Nanobody substitutions against a putative bacterial pterin-4-alpha-carbinolamine dehydratase

The binder, a nanobody (VHH), covered a mostly helical surface of a putative bacterial pterin-4-alpha-carbinolamine dehydratase, where hydrophobic side chains lay among charged and polar ones. All complex structures were computed, and the effects on binding were estimated from those models rather than measured.

Target sequence: MQTQSARLSDEEIQVRLLGISDWQLERGELQSTFSLASFPQAIFFVDAIAHIAEVEQHHPDIGIAYDKVTLRIATHSAGGITEKDFKLARRVNQLWQVLSAL

Starting nanobody: DVQLVESGGGLVQPGGSLRLSCAASGRTSSYYIDGWFRQAPGKAREFVVAILSLGSTLDAVSLEGRFTISRDNAKNTVYLQINSLRPEDTAVYYCASIDIDYDPSSGELQLDEYWGQGTLVTVSS

Computed backbone of the complex, before any changes:
């Protein structure tokens, strides 16, 4: 079991980004923007993301602009991107796939 | 494992109302998304409405607010209130749950889907 997350190298980050192509590295953070059909749908999505973040004890910065939700993820204590950031991004994508099928 | 049982379906006239119930048992997750889906004959299953365990709701925009979800936590039961029924609302209605859980054997966060067997709503022609 890996109990610590080390800061990933630039090469390691780029390889992992291939597995989550809807995310990009922006100003040292993993970032993605999701477009919802309505403001209530955006709030619903954010509420679900908040629960996942609490279970994993790793939290994104969340921006809501009407029907768009922007997430930014980094491990500030490590000074960069770690495996925790990619794990959270993957869980957000799993949730998105469930919600987008609605 | 979660088991979901729907009830309350039946034959109604256009313009009428129905309330469907979905009783849940065996839930161990503290966070989940409950919802209703429907499937008309020859059509794909479609989303109707959902509620988070913390109370936020989401409905399908095309249904124009005629469908309302609520939950009674004491009874572990989710309700679907259907108003102003139309012939196109004829379908099998399914309740579903997305349980958001930590899998202790793998250490991964899991989203598990559970589905009821469905209850038929028929709106007379």
């Amino acid at each position: 079991m890996q109990t610590q997350s080390a800061r990933l190298s630039d090469e390691e980050i780029q390889v992992r980004l291939l597995g989550i192509s809807d995310w990009q590295l922006e100003r040292g953070e993993l970032q993605s923007t999701f477009s919802l059909a309505s403001f209530p749908q955006a709030i619903f999505f954010v509420d679900a993301i908040a629960h996942i973040a609490e279970v994993e004890q790793h939290h994104p910065d969340i921006g809501i602009a009407y029907d768009k939700v922007t997430l930014r993820i980094a491990t500030h204590s490590a000074g960069g991107i770690t495996e925790k950031d990619f794990k959270l991004a993957r869980r957000v994508n799993q949730l998105w796939q469930v919600l987008s099928a609605l | 494992d979660v088991q979901l049982v729907e009830s309350g379906g039946g034959l109604v006239q256009p313009g009428g109302s129905l309330r469907l119930s979905c009783a849940a048992s065996g839930r161990t997750s503290s966070y989940y998304i409950d919802g209703w889906f429907r499937q008309a004959p020859g059509k794909a299953r479609e989303f109707v409405v959902a509620i988070l365990s913390l109370g936020s709701t989401l409905d399908a925009v095309s249904l124009e607010g005629r469908f309302t979800i609520s939950r009674d936590n004491a009874k572990n039961t989710v309700y679907l209130q259907i108003n102003s029924l139309r012939p196109e609302d004829t379908a099998v209605y399914y309740c579903a749950s997305i349980d958001i859980d930590y899998d202790p054997s793998s250490g991964e966060l899991q989203l598990d889907e559970y589905w009821g067997q469905g209850t038929l709503v028929t709106v007379s022609s």

Numbering is sequential along each chain and follows no antibody scheme. In the starting model, binder Tyr31 in CDR1 lay against target His51. Binder Ile33, Ala50, Leu52 and Leu58 gathered around target Phe44, and binder Ser56 hydrogen-bonded to target Asp47. CDR3 reached target Ile52, Arg91 and Val98, while framework residues Phe37 and Phe47 met target Leu102. This nanobody was the first working design, meaning the best so far, from which each new design was made and against which it was compared.

1. Thr57→Tyr + Ile100→His underperformed the working design in silico. Binder Thr57 in CDR2 had only grazed target Phe44, and Ile100 in CDR3 had no consistent partner. The new design could not be placed reliably on the target, so the contacts did not show which substitution was responsible.

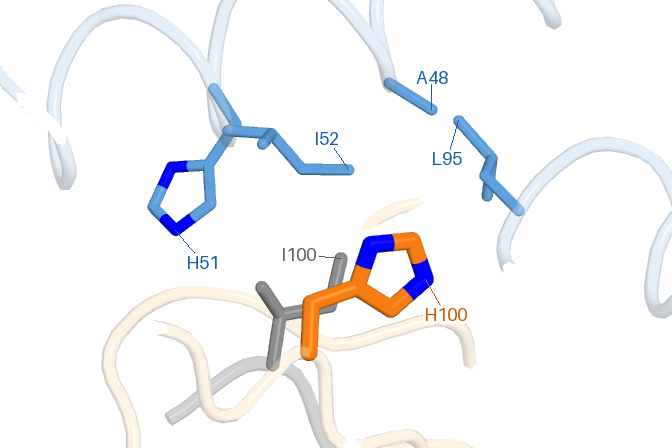
Ile100→His is laid onto the earlier design's pose, with the old side chain in gray, the new one in orange, and target Ala48, His51, Ile52 and Leu95 in blue. Dashes in these pictures mark polar contacts in a single prediction; the description keeps to bonds found in a majority of the models.

2. Tyr31→His + Leu111→Ile was predicted to be neutral and was not kept. Where binder Tyr31 had met only target His51, His31 also touched target Phe44, Asp47 and Ala48, with hydrogen bonds to Asp47 and the Ala48 backbone. In CDR3, residue 111 went from brushing target Gln94 and Leu95 to resting on Val98. The binder shifted and its framework left target Leu102, so gains and losses may have cancelled.

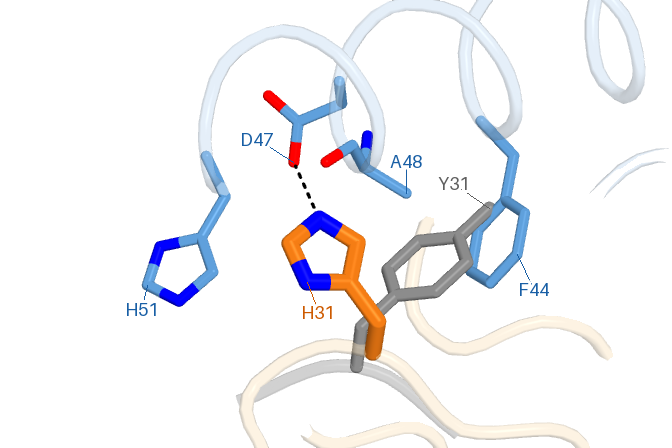
Tyr31→His is shown with target Phe44, Asp47, Ala48 and His51, with the old binder laid onto the new pose.

3. Predicted binding was weaker with Tyr31→Ala + Ser56→Leu. The pair removed both the CDR1 ring that had rested on target His51 and the CDR2 hydroxyl that had bonded to target Asp47. Either loss could have mattered, and no dependable pose emerged.

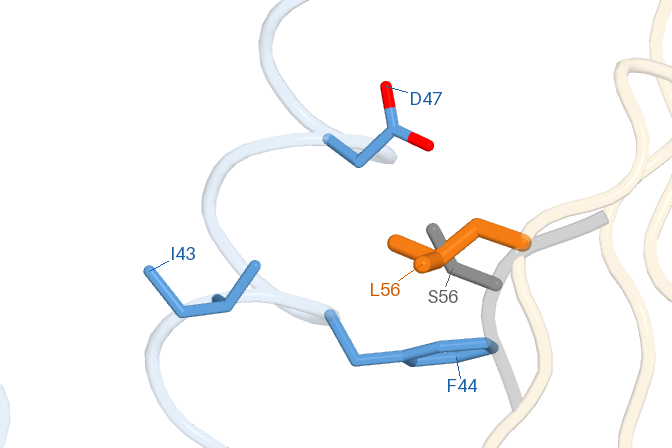
Ser56→Leu is shown with target Ile43, Phe44 and Asp47.

4. Leu52→Arg scored below the working design. The CDR2 leucine had contacted target Phe44, Asp47 and Ala48. Arginine could in principle pair with that aspartate, but its position in the complex was uncertain, and its long side chain may not have fitted so close to the target helix.

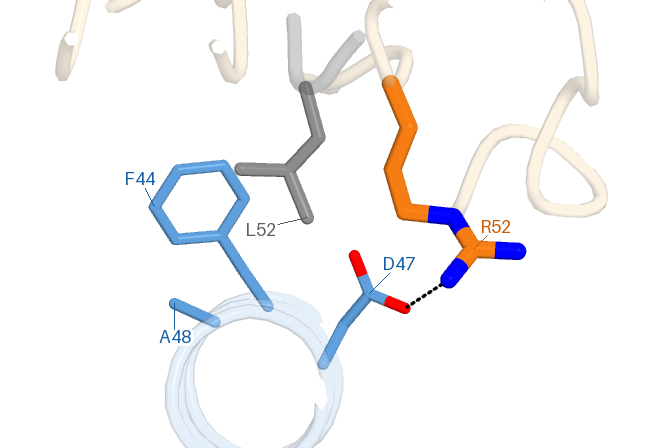
Leu52→Arg is shown with target Phe44, Asp47 and Ala48.

5. Tyr31→Asp was predicted to be deleterious. The binder ring lying on target His51 gave way to a short, negatively charged side chain, and no reliable complex was found. Lost packing and repulsion from nearby target Asp47 were both plausible causes.

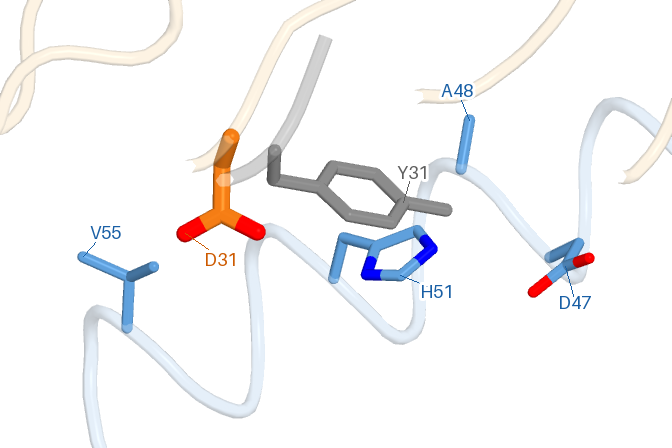
Tyr31→Asp is shown with target Asp47, Ala48, His51 and Val55.

6. Leu52→Asn was predicted to bind far more tightly and became the working design. Binder Asn52 kept the leucine's contact with target Phe44, gave up Ala48, and formed a hydrogen bond to Asp47. A small amide probably suited this spot because it offered the carboxylate a partner where leucine had offered only hydrocarbon. Elsewhere, binder Tyr31 gained target Ala48, binder Leu54 gained target Asp47, and binder Leu58 reached target Leu102 as framework Phe37 left it.

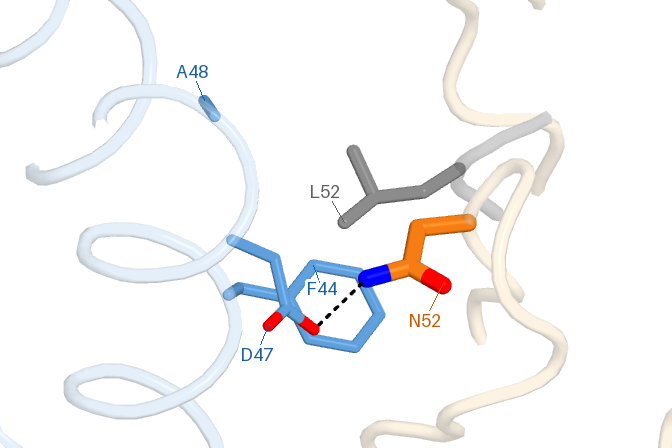
Leu52→Asn is shown with target Phe44, Asp47 and Ala48.

7. Ser30→Arg scored about level with the working design and was not carried forward. The CDR1 serine had only skimmed target His51, and arginine found no lasting contact, which suggested that this position lay at the edge of the interface.

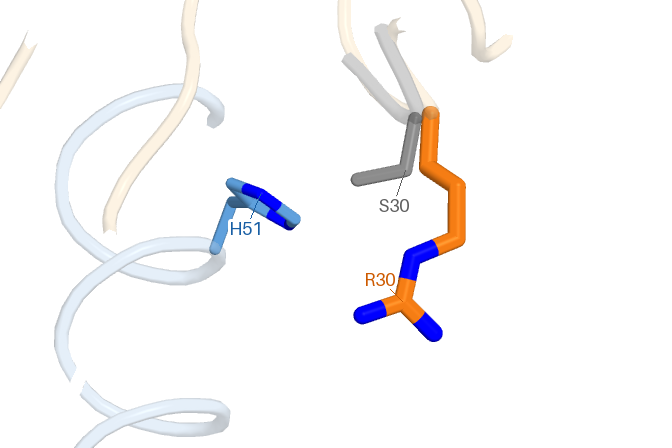
Ser30→Arg is shown with target His51.

8. Ile100→Leu + Leu109→Tyr, both in CDR3, was predicted to bind more weakly. In the working design, binder Ile100 touched target Leu95, and binder Leu109 nestled among target Ile52, Arg91, Gln94 and Leu95. Both new side chains lay on target Val55 instead, although Tyr109 made a backbone hydrogen bond to target Arg91. The binder moved, and CDR2 lost contacts with target Phe44, Asp47 and Leu102. Tyrosine may have been too bulky for the leucine's site, but neither substitution was tested alone.

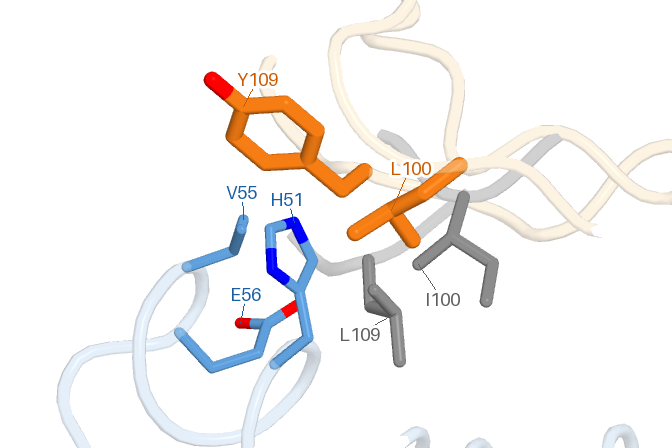
Ile100→Leu + Leu109→Tyr is shown with target His51, Val55 and Glu56, with the old binder laid onto the new pose.

9. Leu58→Pro + Tyr102→Leu underperformed in silico. Binder Tyr102 in CDR3 had spanned target Ile52, Val55, Glu56 and Arg91 and hydrogen-bonded to Glu56, whereas leucine kept only the packing on Val55 and Glu56. In CDR2, Leu58 had touched target Pro40, Gln41, Phe44 and Leu102, while proline touched Ile43 and Phe44. Other contacts came and went, with binder Asn52 losing target Phe44. The missing tyrosine reach and hydroxyl were a plausible cost, though the pair did not isolate it.

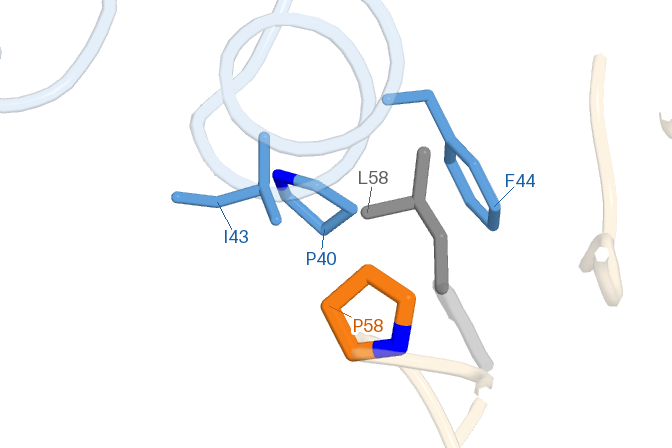
Leu58→Pro is shown with target Pro40, Ile43 and Phe44, with the old binder laid onto the new pose.

10. Tyr31→Asp, now on the design carrying Asn52, scored far below the working design. Binder Tyr31 by then covered target Asp47, Ala48 and His51, and aspartate again left the complex without a trustworthy pose. It would probably have uncovered that patch and set one negative charge beside another.

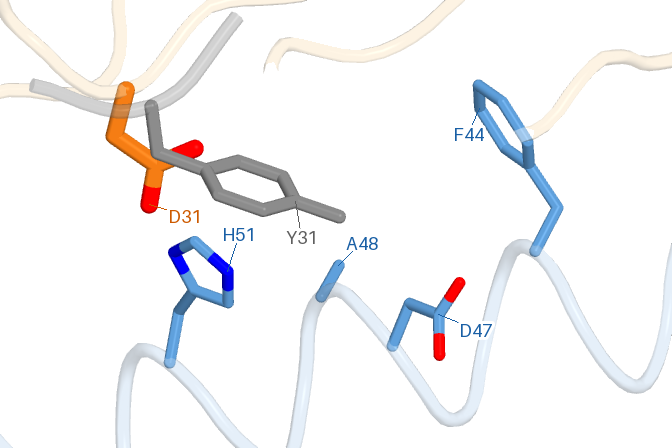
Tyr31→Asp is shown with target Phe44, Asp47, Ala48 and His51.

11. With Tyr31→Arg + Asn52→Met, predicted binding was much weaker. The binder lost the ring over target Asp47, Ala48 and His51, along with the amide that bonded to Asp47, a role methionine cannot fill. The new side chains could not be located with confidence, and a positive charge at position 31 did not appear to compensate.

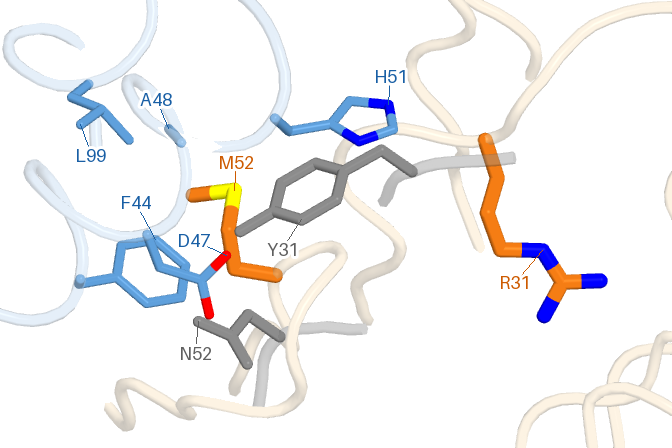
Tyr31→Arg + Asn52→Met is shown with target Phe44, Asp47, Ala48, His51 and Leu99.

12. Tyr31→Phe outperformed the working design in silico and was carried forward alongside Asn52. Phenylalanine covered target Asp47, Ala48 and His51 just as tyrosine had, while binder Leu111 lost its contact with target Gln94. The contacts did not explain the gain. One possibility was that the tyrosine hydroxyl, which made no hydrogen bond to the target, had been costly to shield from water.

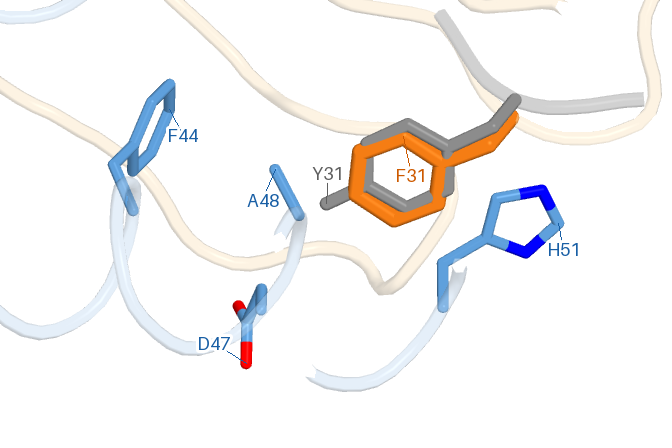
Tyr31→Phe is shown with target Phe44, Asp47, Ala48 and His51.

13. Tyr102→Gln was predicted to be deleterious. The binder tyrosine had lain across target Ile52, Val55, Glu56 and Arg91, but glutamine held only Val55 and made no hydrogen bond to Glu56. Nearby binder Pro104 also lost target Val55, although binder Leu111 gained target Leu95. Together with design 9, this suggested that neither a flexible amide nor an aliphatic group could replace a broad ring tipped with a hydroxyl.

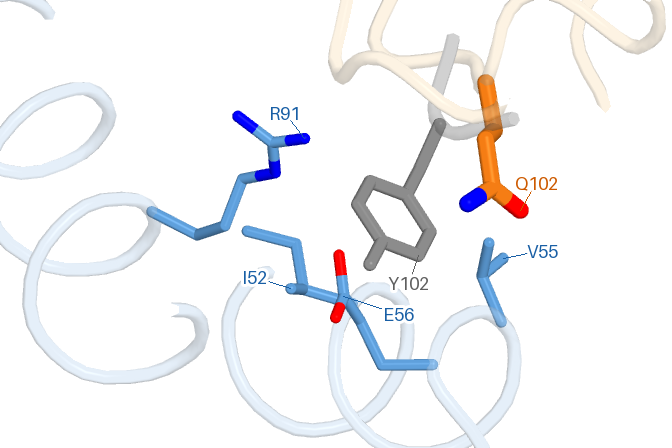
Tyr102→Gln is shown with target Ile52, Val55, Glu56 and Arg91.

14. Phe31→Thr was predicted to bind far more weakly. No convincing pose was obtained, and the small, branched threonine probably could not cover target Asp47, Ala48 and His51 as the ring had. Because threonine is uncharged, the result suggested that losing the ring was costly even without charge repulsion.

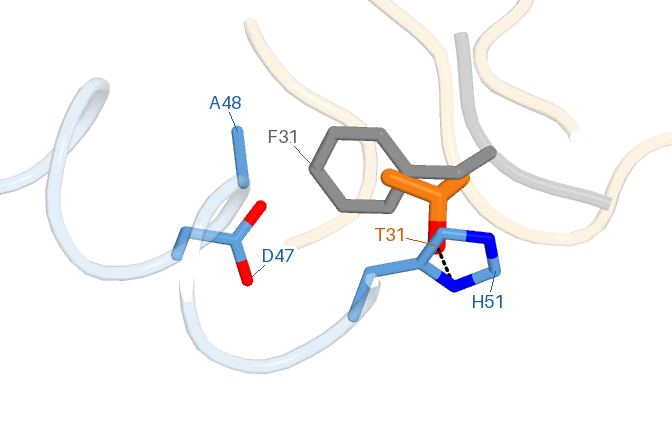
Phe31→Thr is shown with target Asp47, Ala48 and His51.

15. Ser56→Arg + Ile100→Phe scored above the working design, and both substitutions were kept. Binder Ser56 had touched target Phe44 and hydrogen-bonded to Asp47, whereas arginine formed a salt bridge with Asp47 and lay along Ile43 and Phe44. Binder Phe100 extended the isoleucine's contact with target Leu95 to Ala48, His51 and Ile52. Binder Glu108 also gained a salt bridge to target Arg91, while binder Tyr102 lost target Ile52 and its bond to Glu56. Charge pairing and fuller hydrophobic packing could each have helped, but their shares were not separable.

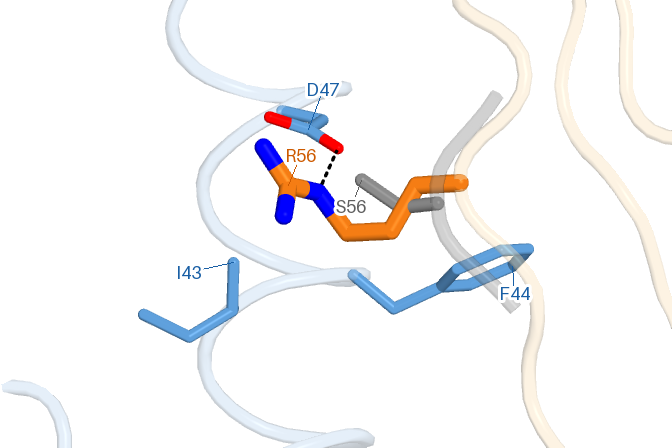
Ser56→Arg is shown with target Ile43, Phe44 and Asp47.

16. Predicted binding was stronger with Leu58→Pro + Glu113→Pro, which became the working design. Binder Pro58 kept the leucine's contacts with target Gln41 and Phe44 but not Pro40. Its neighbor Asp59 gained a hydrogen bond to target Gln41, and binder Tyr102 recovered its bond to target Glu56, while binder Ala50 and Arg56 left target Phe44. Residue 113 in CDR3 had no persistent contact before or after, so any effect there was presumably indirect, perhaps through loop shape. Pro58 had also appeared in design 9, with another partner and background, so neither proline could be credited alone.

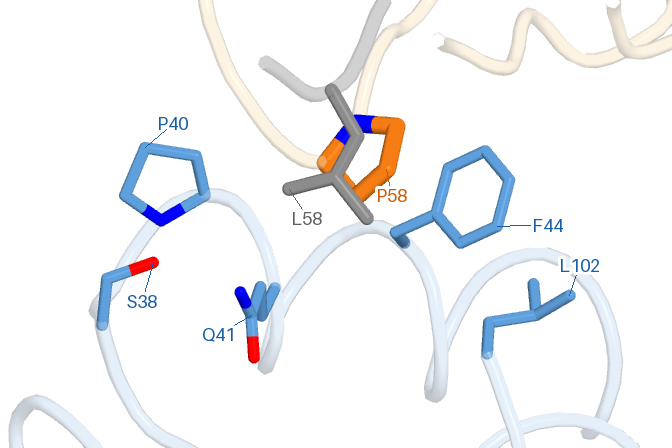
Leu58→Pro is shown with target Ser38, Pro40, Gln41, Phe44 and Leu102.

17. Phe31→Gln + Arg56→Met underperformed in silico by a wide margin. Binder Gln31 merely brushed target His51, where the ring had also covered Asp47 and Ala48. Binder Met56 kept neither the salt bridge to target Asp47 nor the contact with Ile43. The binder shifted, bringing its Ile33 onto the vacated patch and taking its Asn52 off target Phe44. The pair had probably removed anchors from CDR1 and CDR2 at once.

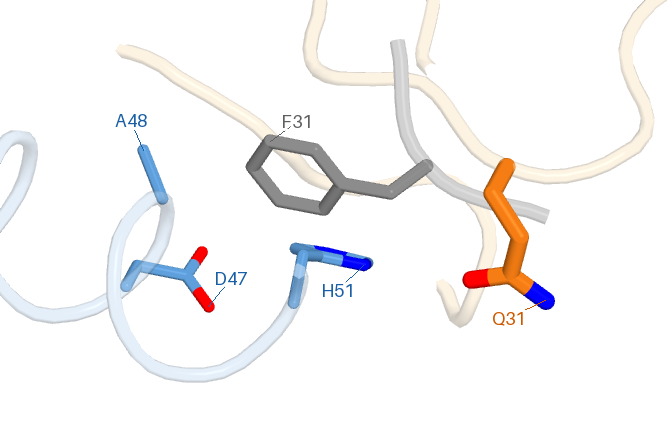
Phe31→Gln is shown with target Asp47, Ala48 and His51.

18. Phe31→Ile + Gln110→Phe was predicted to be strongly deleterious. Binder Ile31 retained target His51 but not Asp47 or Ala48. In CDR3, Gln110 had scarcely reached target Gln94, and phenylalanine found no stable partner. Binder Phe47 also left target Leu102, and binder Tyr102 lost its packing on target Glu56. The result was consistent with position 31 needing a flat ring as well as hydrophobicity, although Phe110 may have contributed.

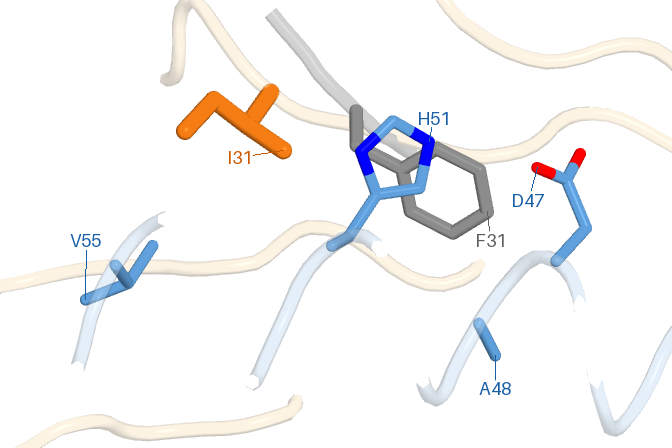
Phe31→Ile is shown with target Asp47, Ala48, His51 and Val55.

Design 16 was the best overall, carrying Tyr31→Phe + Leu52→Asn + Ser56→Arg + Leu58→Pro + Ile100→Phe + Glu113→Pro. It was predicted to bind far more tightly than the starting nanobody, and its interface was modelled with confidence.

Final nanobody: DVQLVESGGGLVQPGGSLRLSCAASGRTSSFYIDGWFRQAPGKAREFVVAINSLGRTPDAVSLEGRFTISRDNAKNTVYLQINSLRPEDTAVYYCASIDFDYDPSSGELQLDPYWGQGTLVTVSS

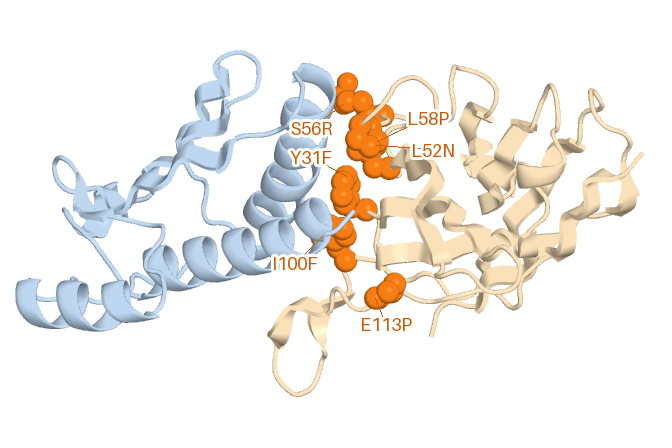
The whole final complex is shown with the target in pale blue, the binder in pale orange, and the side chains that differ from the start as orange spheres.

The predictions favored a binder that covered the target's hydrophobic helical surface while giving target Asp47 polar partners. The clearest evidence, from single substitutions, supported an aromatic ring at binder position 31 over target Ala48 and His51, with phenylalanine the best tried. It also supported a short hydrogen-bonding asparagine at binder position 52 beside target Asp47, and tyrosine at binder position 102 against target Val55 and Glu56.

Evidence from paired substitutions was less direct. It favored binder Arg56 for a salt bridge to target Asp47, a large nonpolar Phe100 between target His51 and Leu95, and retention of binder Leu109 against target Ile52 and Arg91. Binder Pro58 and Pro113 were favored only together. The predictions argued against small, charged or other non-aromatic residues at binder position 31, long side chains at 52, and replacement of the tyrosine at 102, while a larger side chain at the peripheral position 30 brought no predicted gain.